Nanobody variants against the helical face of PatD

An exposed phenylalanine stands out among the arginines on one helix of PatD, the heterocyst frequency control protein of cyanobacteria, and this helix forms the centre of the site for a 116-residue nanobody. All structures and binding outcomes here are computed, and none has been measured.

Target sequence: MNFSAYQQLKIDLQTLATDLTPLQQESGALVRQGQGFLSFWETQLAPLTGEQLPEKIYSAWRSLHTELYRGLRLLNTDLIFLQGSRSPNTQSQKQQQIQARLAQLDQYCTEIIKLGDRLTPEA

Starting nanobody: EVQLVESGGGLVQPGRSLTLSCAASGFTFDFYVTGWYRQAPGKQRELVAAIMEDYKHYADSVKGRFTISRDNAKNSIYLQMNSLRPEDTALYYCAAIHLRTAKTYWGQGTQVTVSS

The predicted pose of the binder on its target:
Amino acid sequence: MNFSAYQQLKIDLQTLATDLTPLQQESGALVRQGQGFLSFWETQLAPLTGEQLPEKIYSAWRSLHTELYRGLRLLNTDLIFLQGSRSPNTQSQKQQQIQARLAQLDQYCTEIIKLGDRLTPEA
Amino acid sequence: EVQLVESGGGLVQPGRSLTLSCAASGFTFDFYVTGWYRQAPGKQRELVAAIMEDYKHYADSVKGRFTISRDNAKNSIYLQMNSLRPEDTALYYCAAIHLRTAKTYWGQGTQVTVSS
């Protein structure tokens, strides 16, 4: 199973975390970012079935993979609501929630990548 | 086809409670965030509450008074409105936002009027 897609997702999550404030100033940009994450999931991650994984690894991988998808859908929801918000206080609170979610998703990617590292035989 | 049908609006006194219902069809909840918007006369439509799985979001003006819920088996979304105030008077719309396209589908609305 190819784990490189999780590395790319991790990079993209970190990029959004850095760019959140500038992108908020651009019309529709946050919504397009959310759409991009879901498109990436559908094309690069959804096809991964994990059936080649040992059973102990499969259970952990499946749990993290499922939570990652749920988290990406929630991230998209948060981005839609941030892009539509006109209240500065609501914007600030939603920005903080998005940063926390990005960090959590980054951590899920890290844990999945660690599972993949355990599949490589040690010399 | 996506269809949303609201019910449960009416005239109520301040401090009372009301439950709105929205019967949804033509989609699966997995690909939509659903919720309630409202529009008072002369104002823009505003988000009241939204739900996606067990995630819930509320406007500041309704936090602690309103509760959104969803029944997946009945394909229905509910808004429990407690401690109603005159400023809650509005036409309330059920909405479904497609996560992939951001396209929003609207019901016809149900009127809530809070007056003594």
């Amino acid at each position: 199973m190819n784990f490189s897609a999780y590395q790319q997702l991790k990079i993209d999550l970190q990029t959004l975390a850095t760019d959140l404030t500038p992108l908020q100033q651009e019309s529709g940009a946050l919504v397009r970012q959310g759409q991009g994450f879901l498109s990436f999931w559908e094309t690069q991650l959804a096809p991964l079935t994990g059936e080649q994984l040992p059973e102990k690894i499969y259970s952990a991988w499946r749990s993290l993979h499922t939570e990652l998808y749920r988290g990406l859908r929630l991230l998209n929801t948060d981005l839609i609501f941030l892009q539509g918000s006109r209240s500065p206080n609501t914007q600030s609170q939603k920005q903080q929630q998005i940063q926390a979610r990005l960090a959590q998703l980054d951590q899920y990617c890290t844990e999945i990548i660690k599972l993949g590292d355990r599949l490589t035989p040690e010399a | 086809e996506v269809q949303l049908v609201e019910s449960g609006g009416g005239l109520v006194q301040p401090g009372r409670s009301l439950t709105l219902s929205c019967a949804a069809s033509g989609f699966t909840f997995d690909f939509y965030v659903t919720g309630w918007y409202r529009q008072a006369p002369g104002k823009q439509r505003e988000l009241v509450a939204a739900i996606m799985e067990d995630y819930k979001h509320y406007a500041d003006s309704v936090k602690g008074r309103f509760t959104i819920s969803r029944d997946n088996a009945k394909n229905s979304i509910y808004l429990q409105m407690n401690s109603l105030r005159p400023e809650d008077t509005a036409l309330y719309y059920c909405a479904a936002i497609h996560l992939r396209t951001a396209k929003t589908y609207w019901g016809q609305g149900t009127q809530v009027t809070v007056s003594s």

Numbering runs sequentially along each chain and follows no antibody scheme. At the start, the binder's Val33, Leu47, Ala50 and His57 surround target Phe81. CDR2 lies along target Arg70, Arg73 and Leu74, while CDR3 reaches Asn76, Gln35 and Glu42. Each candidate is made from the baseline, the best design so far, and compared with it.

E53L in CDR2 moves predicted binding sharply upward. Glu53 forms salt bridges with target Arg70 and Arg73, whereas leucine rests against both and adds Leu74. Nearby, binder Met52 gains target Thr77, Tyr55 gains a hydrogen bond to Gln97, and His57 trades its hydrogen bond to Lys94 for packing. The arginine stems and Leu74 probably act as a hydrophobic patch. E53L enters the baseline.

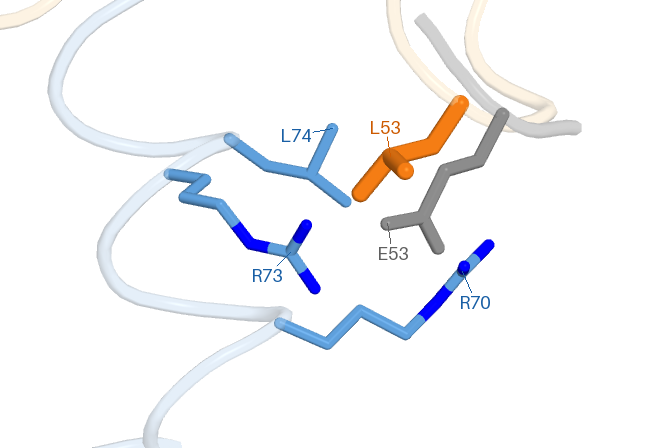
E53L beside target Arg70, Arg73 and Leu74, with the old side chain gray, the new one orange and target residues blue. Only one of the repeated predictions is pictured each time, with dashes for its possible hydrogen bonds; the description keeps to bonds found in a majority of the models.

D54T+I97A, in CDR2 and CDR3, is predicted to be a severe impairment. In the baseline, Asp54 pairs with target Arg70 and Ile97 only grazes Ile80. The candidate cannot be placed reliably on the target. Losing the salt bridge is a plausible cause, but the two mutations are not separated.

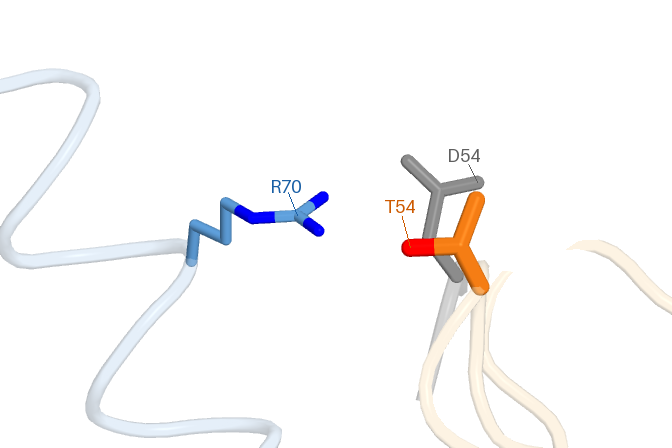
D54T near target Arg70, laid onto the baseline pose.

The model suggests that F31M+M52H, in CDR1 and CDR2, greatly hinders recognition. Phe31 lies against target Tyr69 and Arg73, which Met31 merely brushes. His52 keeps target Arg73 and hydrogen bonds to Thr77, but lacks methionine's contact with Leu74. Hydrogen bonds from binder Asp30 to target Arg73 and from Tyr55 to Gln97 also disappear. Either mutation could be responsible.

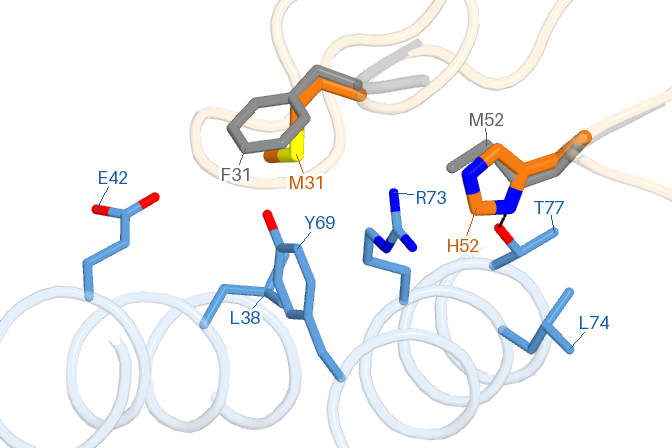
F31M+M52H with target residues including Tyr69, Arg73, Leu74 and Thr77.

Against the baseline, M52R is computed to be far weaker. Met52 spans target Arg73, Leu74 and Thr77, and with arginine there the model finds no dependable complex. A positive charge beside Arg73 probably suits this closely packed spot poorly.

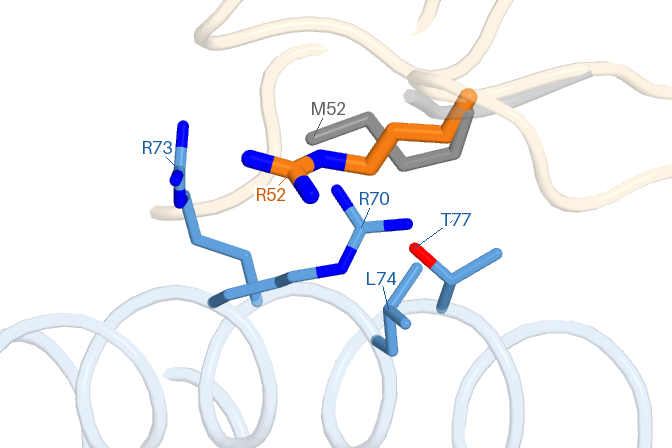
M52R laid onto the baseline pose among target Arg70, Arg73, Leu74 and Thr77.

The M52N candidate is expected to bind much more weakly than the baseline, and its placement is also uncertain. Asparagine is neutral, so charge alone cannot explain both results. The position seems to need methionine's nonpolar reach.

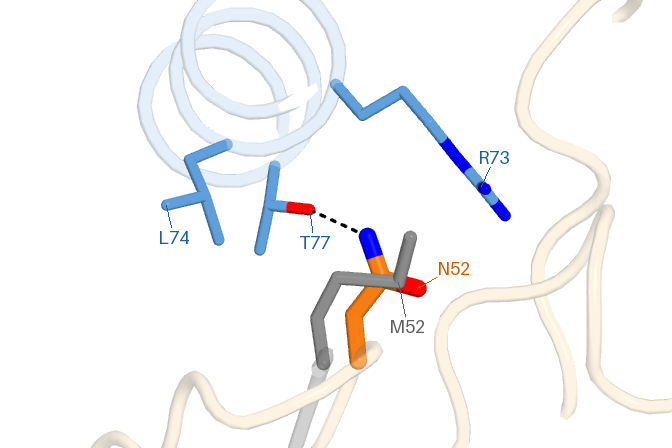
M52N with target Arg73, Leu74 and Thr77.

F31N+M52N registers a large fall in predicted affinity. Short amides replace two side chains that lean on target Arg73, and no trustworthy pose emerges. M52N is already very damaging alone, so this says little about Asn31.

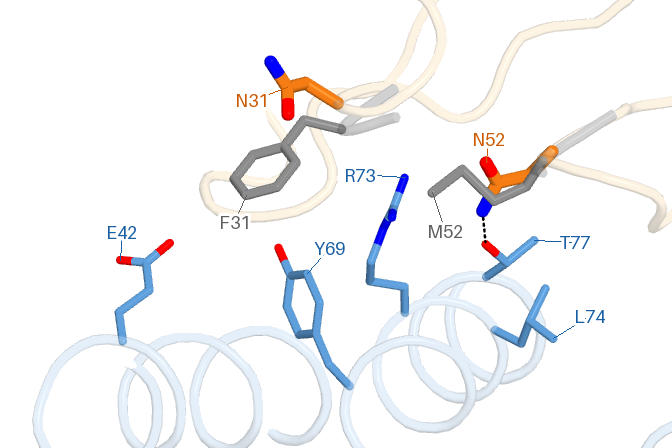
F31N+M52N with target Glu42, Tyr69, Arg73, Leu74 and Thr77.

With Y55W in CDR2, modelled binding goes down. Tyr55 touches target Leu74 and hydrogen bonds to Asp78, Lys94 and Gln97. Tryptophan keeps Leu74 and Asp78 and spreads onto Thr77 and Phe81, but gives up the other two bonds. Binder Ile97 gains contact with Phe81 as His57 loses it, and binder Arg100 stops packing against Glu42. The larger ring apparently does not repay the lost polar contacts and the rearrangement.

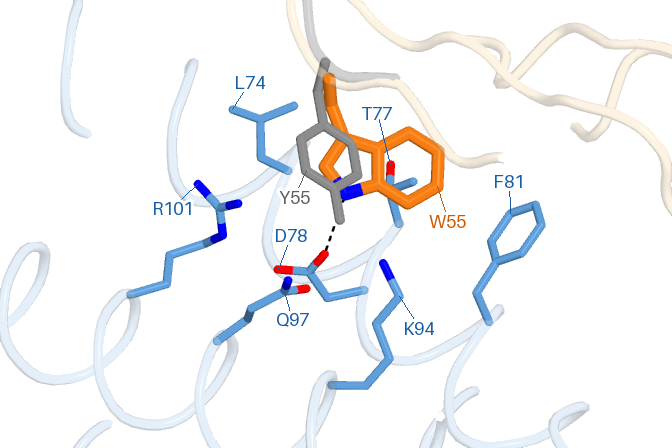
Y55W with target residues including Leu74, Asp78, Phe81, Lys94 and Gln97.

F31M+V33I, both in CDR1, is a predicted improvement. Met31 holds on to target Arg73 but lets go of Tyr69, while Ile33 meets Thr77 and Phe81 just as valine does. Isoleucine's extra carbon may fill that space better, though the contacts show no clear gain and neither mutation is tested alone. Both are carried forward.

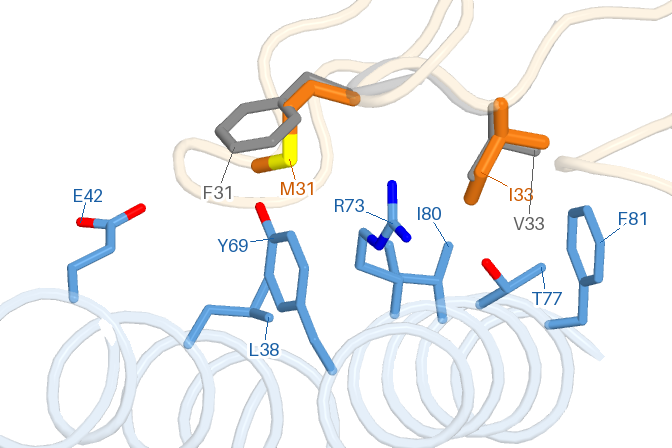
F31M+V33I with target residues including Tyr69, Arg73, Thr77 and Phe81.

The model suggests that T101V in CDR3 leaves recognition about the same. This position bonds to target Gln35 through its backbone, which valine does too, so the threonine hydroxyl appears dispensable. Binder Arg100 picks up contact with target Ser39 to no evident benefit, and the baseline keeps Thr101.

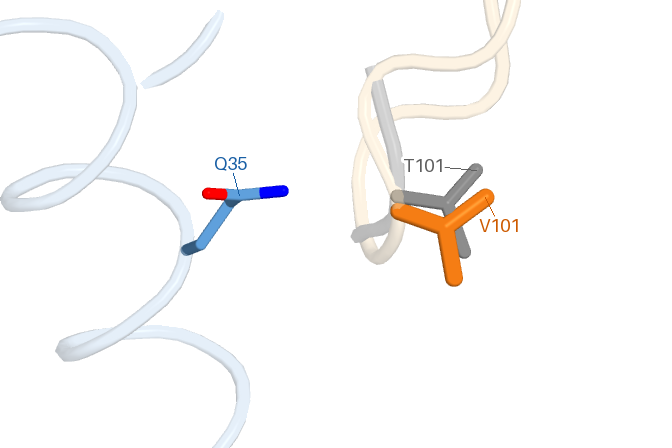
T101V beside target Gln35.

Compared with the baseline, Y55E is modelled as stronger. Glutamate stays against target Leu74 and exchanges tyrosine's hydrogen bonds to Lys94 and Gln97 for a salt bridge with Arg101, while binder His57 gains target Thr77. The new ion pair seems to outweigh the nearby negative charge of target Asp78. Y55E joins the baseline.

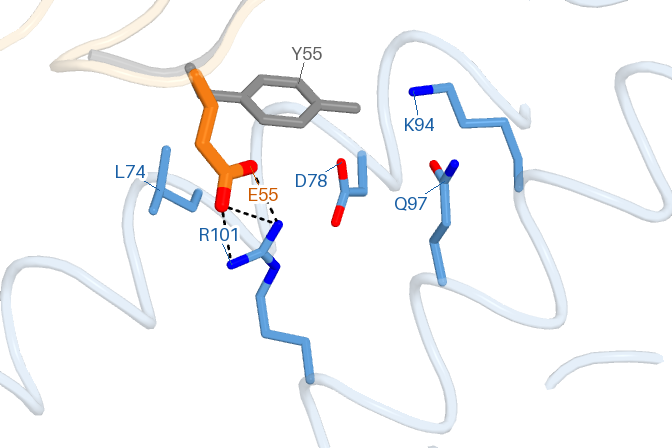
Y55E with target Leu74, Asp78, Lys94, Gln97 and Arg101.

The D30E+H57A candidate, altered in CDR1 and CDR2, is predicted to bind far more weakly. Asp30 bonds to target Arg73 through its backbone, and His57 covers Thr77 and Phe81 while hydrogen bonding to Lys94. The candidate has no well-defined pose. Glutamate could preserve a backbone bond, so removal of the histidine ring is the likelier cause, though this is not isolated.

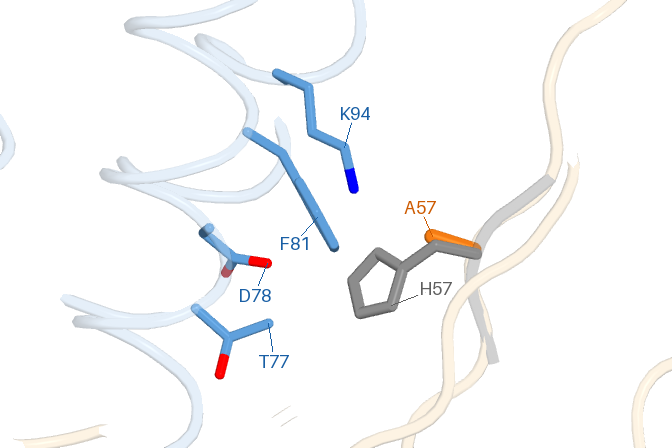
H57A laid onto the baseline pose with target Thr77, Asp78, Phe81 and Lys94.

For L53F, computed affinity is steeply down. Leu53 nestles among target Arg70, Arg73 and Leu74, but with phenylalanine the model cannot settle on a binding mode. Hydrophobicity alone seems insufficient, perhaps because a rigid ring fits this space badly.

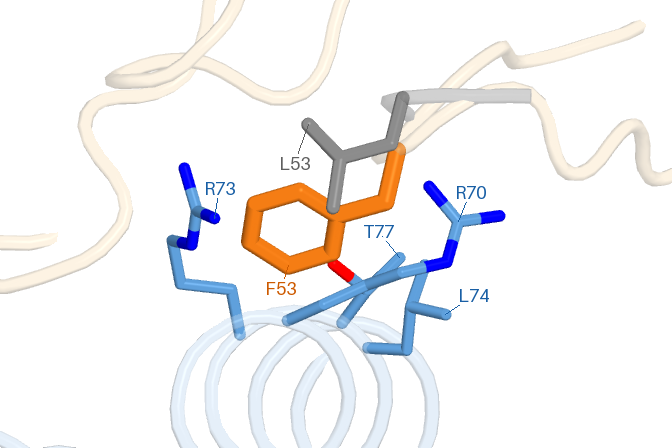
L53F laid onto the baseline pose with target Arg70, Arg73, Leu74 and Thr77.

M31D in CDR1 shifts predicted binding downward. Met31 lies along target Arg73, whereas aspartate makes no lasting contact despite its complementary charge. As at binder position 53, nonpolar contact with this arginine appears more useful than an acid.

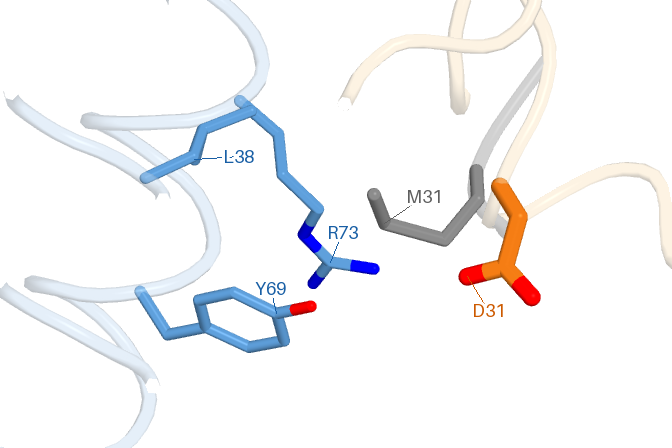
M31D with target Leu38, Tyr69 and Arg73.

E55D+L99Y, in CDR2 and CDR3, is a major impairment in the model. Glu55 pairs with target Arg101, and Leu99 sits against Arg73 and Asn76 with a backbone bond to the latter. No reliable complex results. Aspartate may be too short or tyrosine too bulky, and the pair cannot distinguish these explanations.

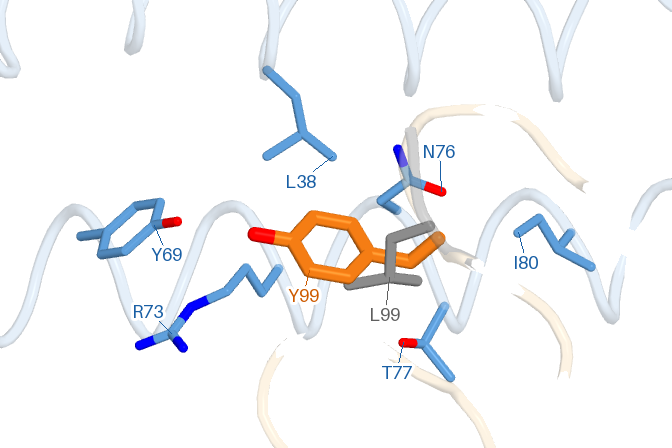
L99Y laid onto the baseline pose with target residues including Leu38, Arg73 and Asn76.

The model indicates that L53W strongly hinders recognition. Leucine's fit against target Arg70, Arg73 and Leu74 gives way to an uncertain placement. Together with L53F, this points to a limit on size or shape.

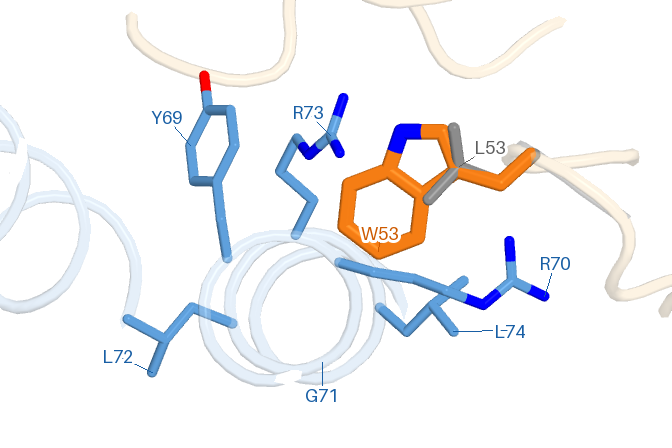
L53W laid onto the baseline pose beside target Tyr69 through Leu74.

Set against the baseline, L99W is predicted to be much weaker. Tryptophan retains target Arg73 and the backbone bond to Asn76 and reaches Leu38, but loses leucine's packing against Asn76. Binder Met31 leaves Arg73, and in the framework Asp60 loses its bond to target Thr90 as Gln44 gains one to Arg86. The large ring may tilt the whole nanobody.

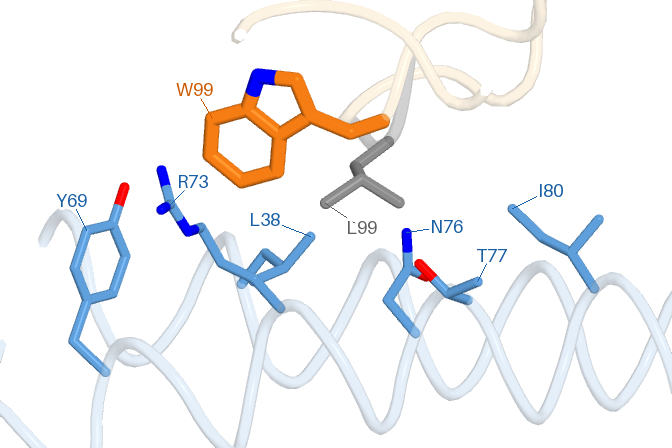
L99W with target Leu38, Tyr69, Arg73, Asn76, Thr77 and Ile80.

The L99M candidate is expected to bind far more weakly than the baseline. Methionine preserves leucine's contacts and adds target Leu38, although binder Met31 again loses Arg73. The contacts do not account for so large a drop.

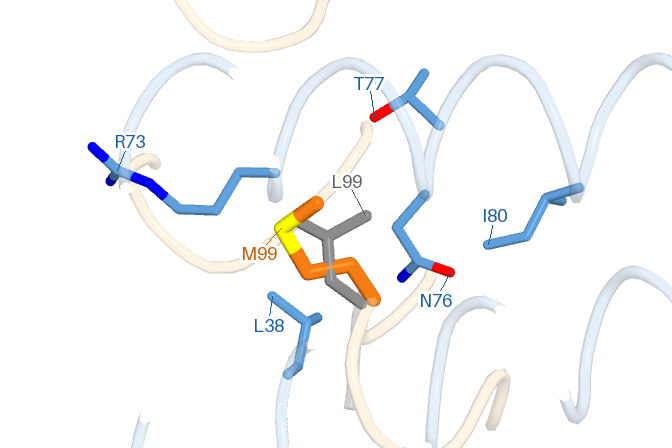
L99M with target Leu38, Arg73, Asn76, Thr77 and Ile80.

The best design overall is F31M+V33I+E53L+Y55E, which has a confidently modelled interface and is predicted to bind far better than the start.

Final nanobody: EVQLVESGGGLVQPGRSLTLSCAASGFTFDMYITGWYRQAPGKQRELVAAIMLDEKHYADSVKGRFTISRDNAKNSIYLQMNSLRPEDTALYYCAAIHLRTAKTYWGQGTQVTVSS

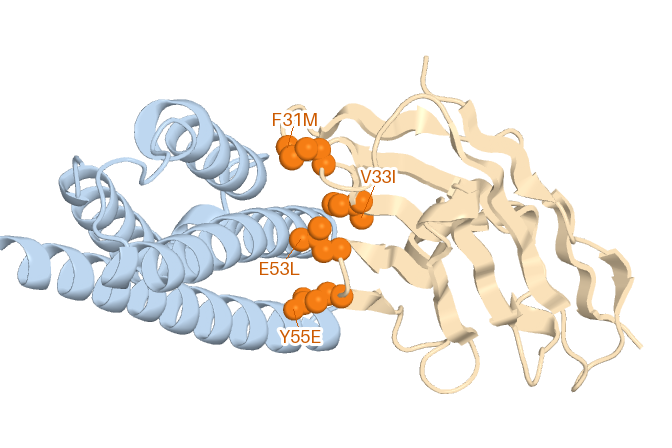
The whole final complex, with the target pale blue, the binder pale orange and side chains that differ from the start as orange spheres.

The predictions favor medium-sized nonpolar side chains along the target helix from Arg70 to Phe81. Binder Met52 and Leu53 cover target Arg73 and Leu74, with Met31 and Leu99 also closing around that arginine. Binder Ile33, Leu47, Ala50 and His57 surround target Phe81, although positions 33 and 57 are varied only in paired mutations.

Charged side chains are favored around this core, where binder Glu55 meets target Arg101, Asp54 meets Arg70, and Arg100 meets Glu42. Only the first of these is supported by a single mutation. Binder position 101 works through its backbone and accepts either threonine or valine.

The predictions argue against acids at binder positions 31 and 53, however inviting the nearby arginines look, and against polar or charged replacements for Met52. They also disfavor aromatic rings at 53, tryptophan at 55, and either tryptophan or methionine in place of Leu99. On this surface, reaching an additional target residue appears to count for less than preserving the fit around Arg73.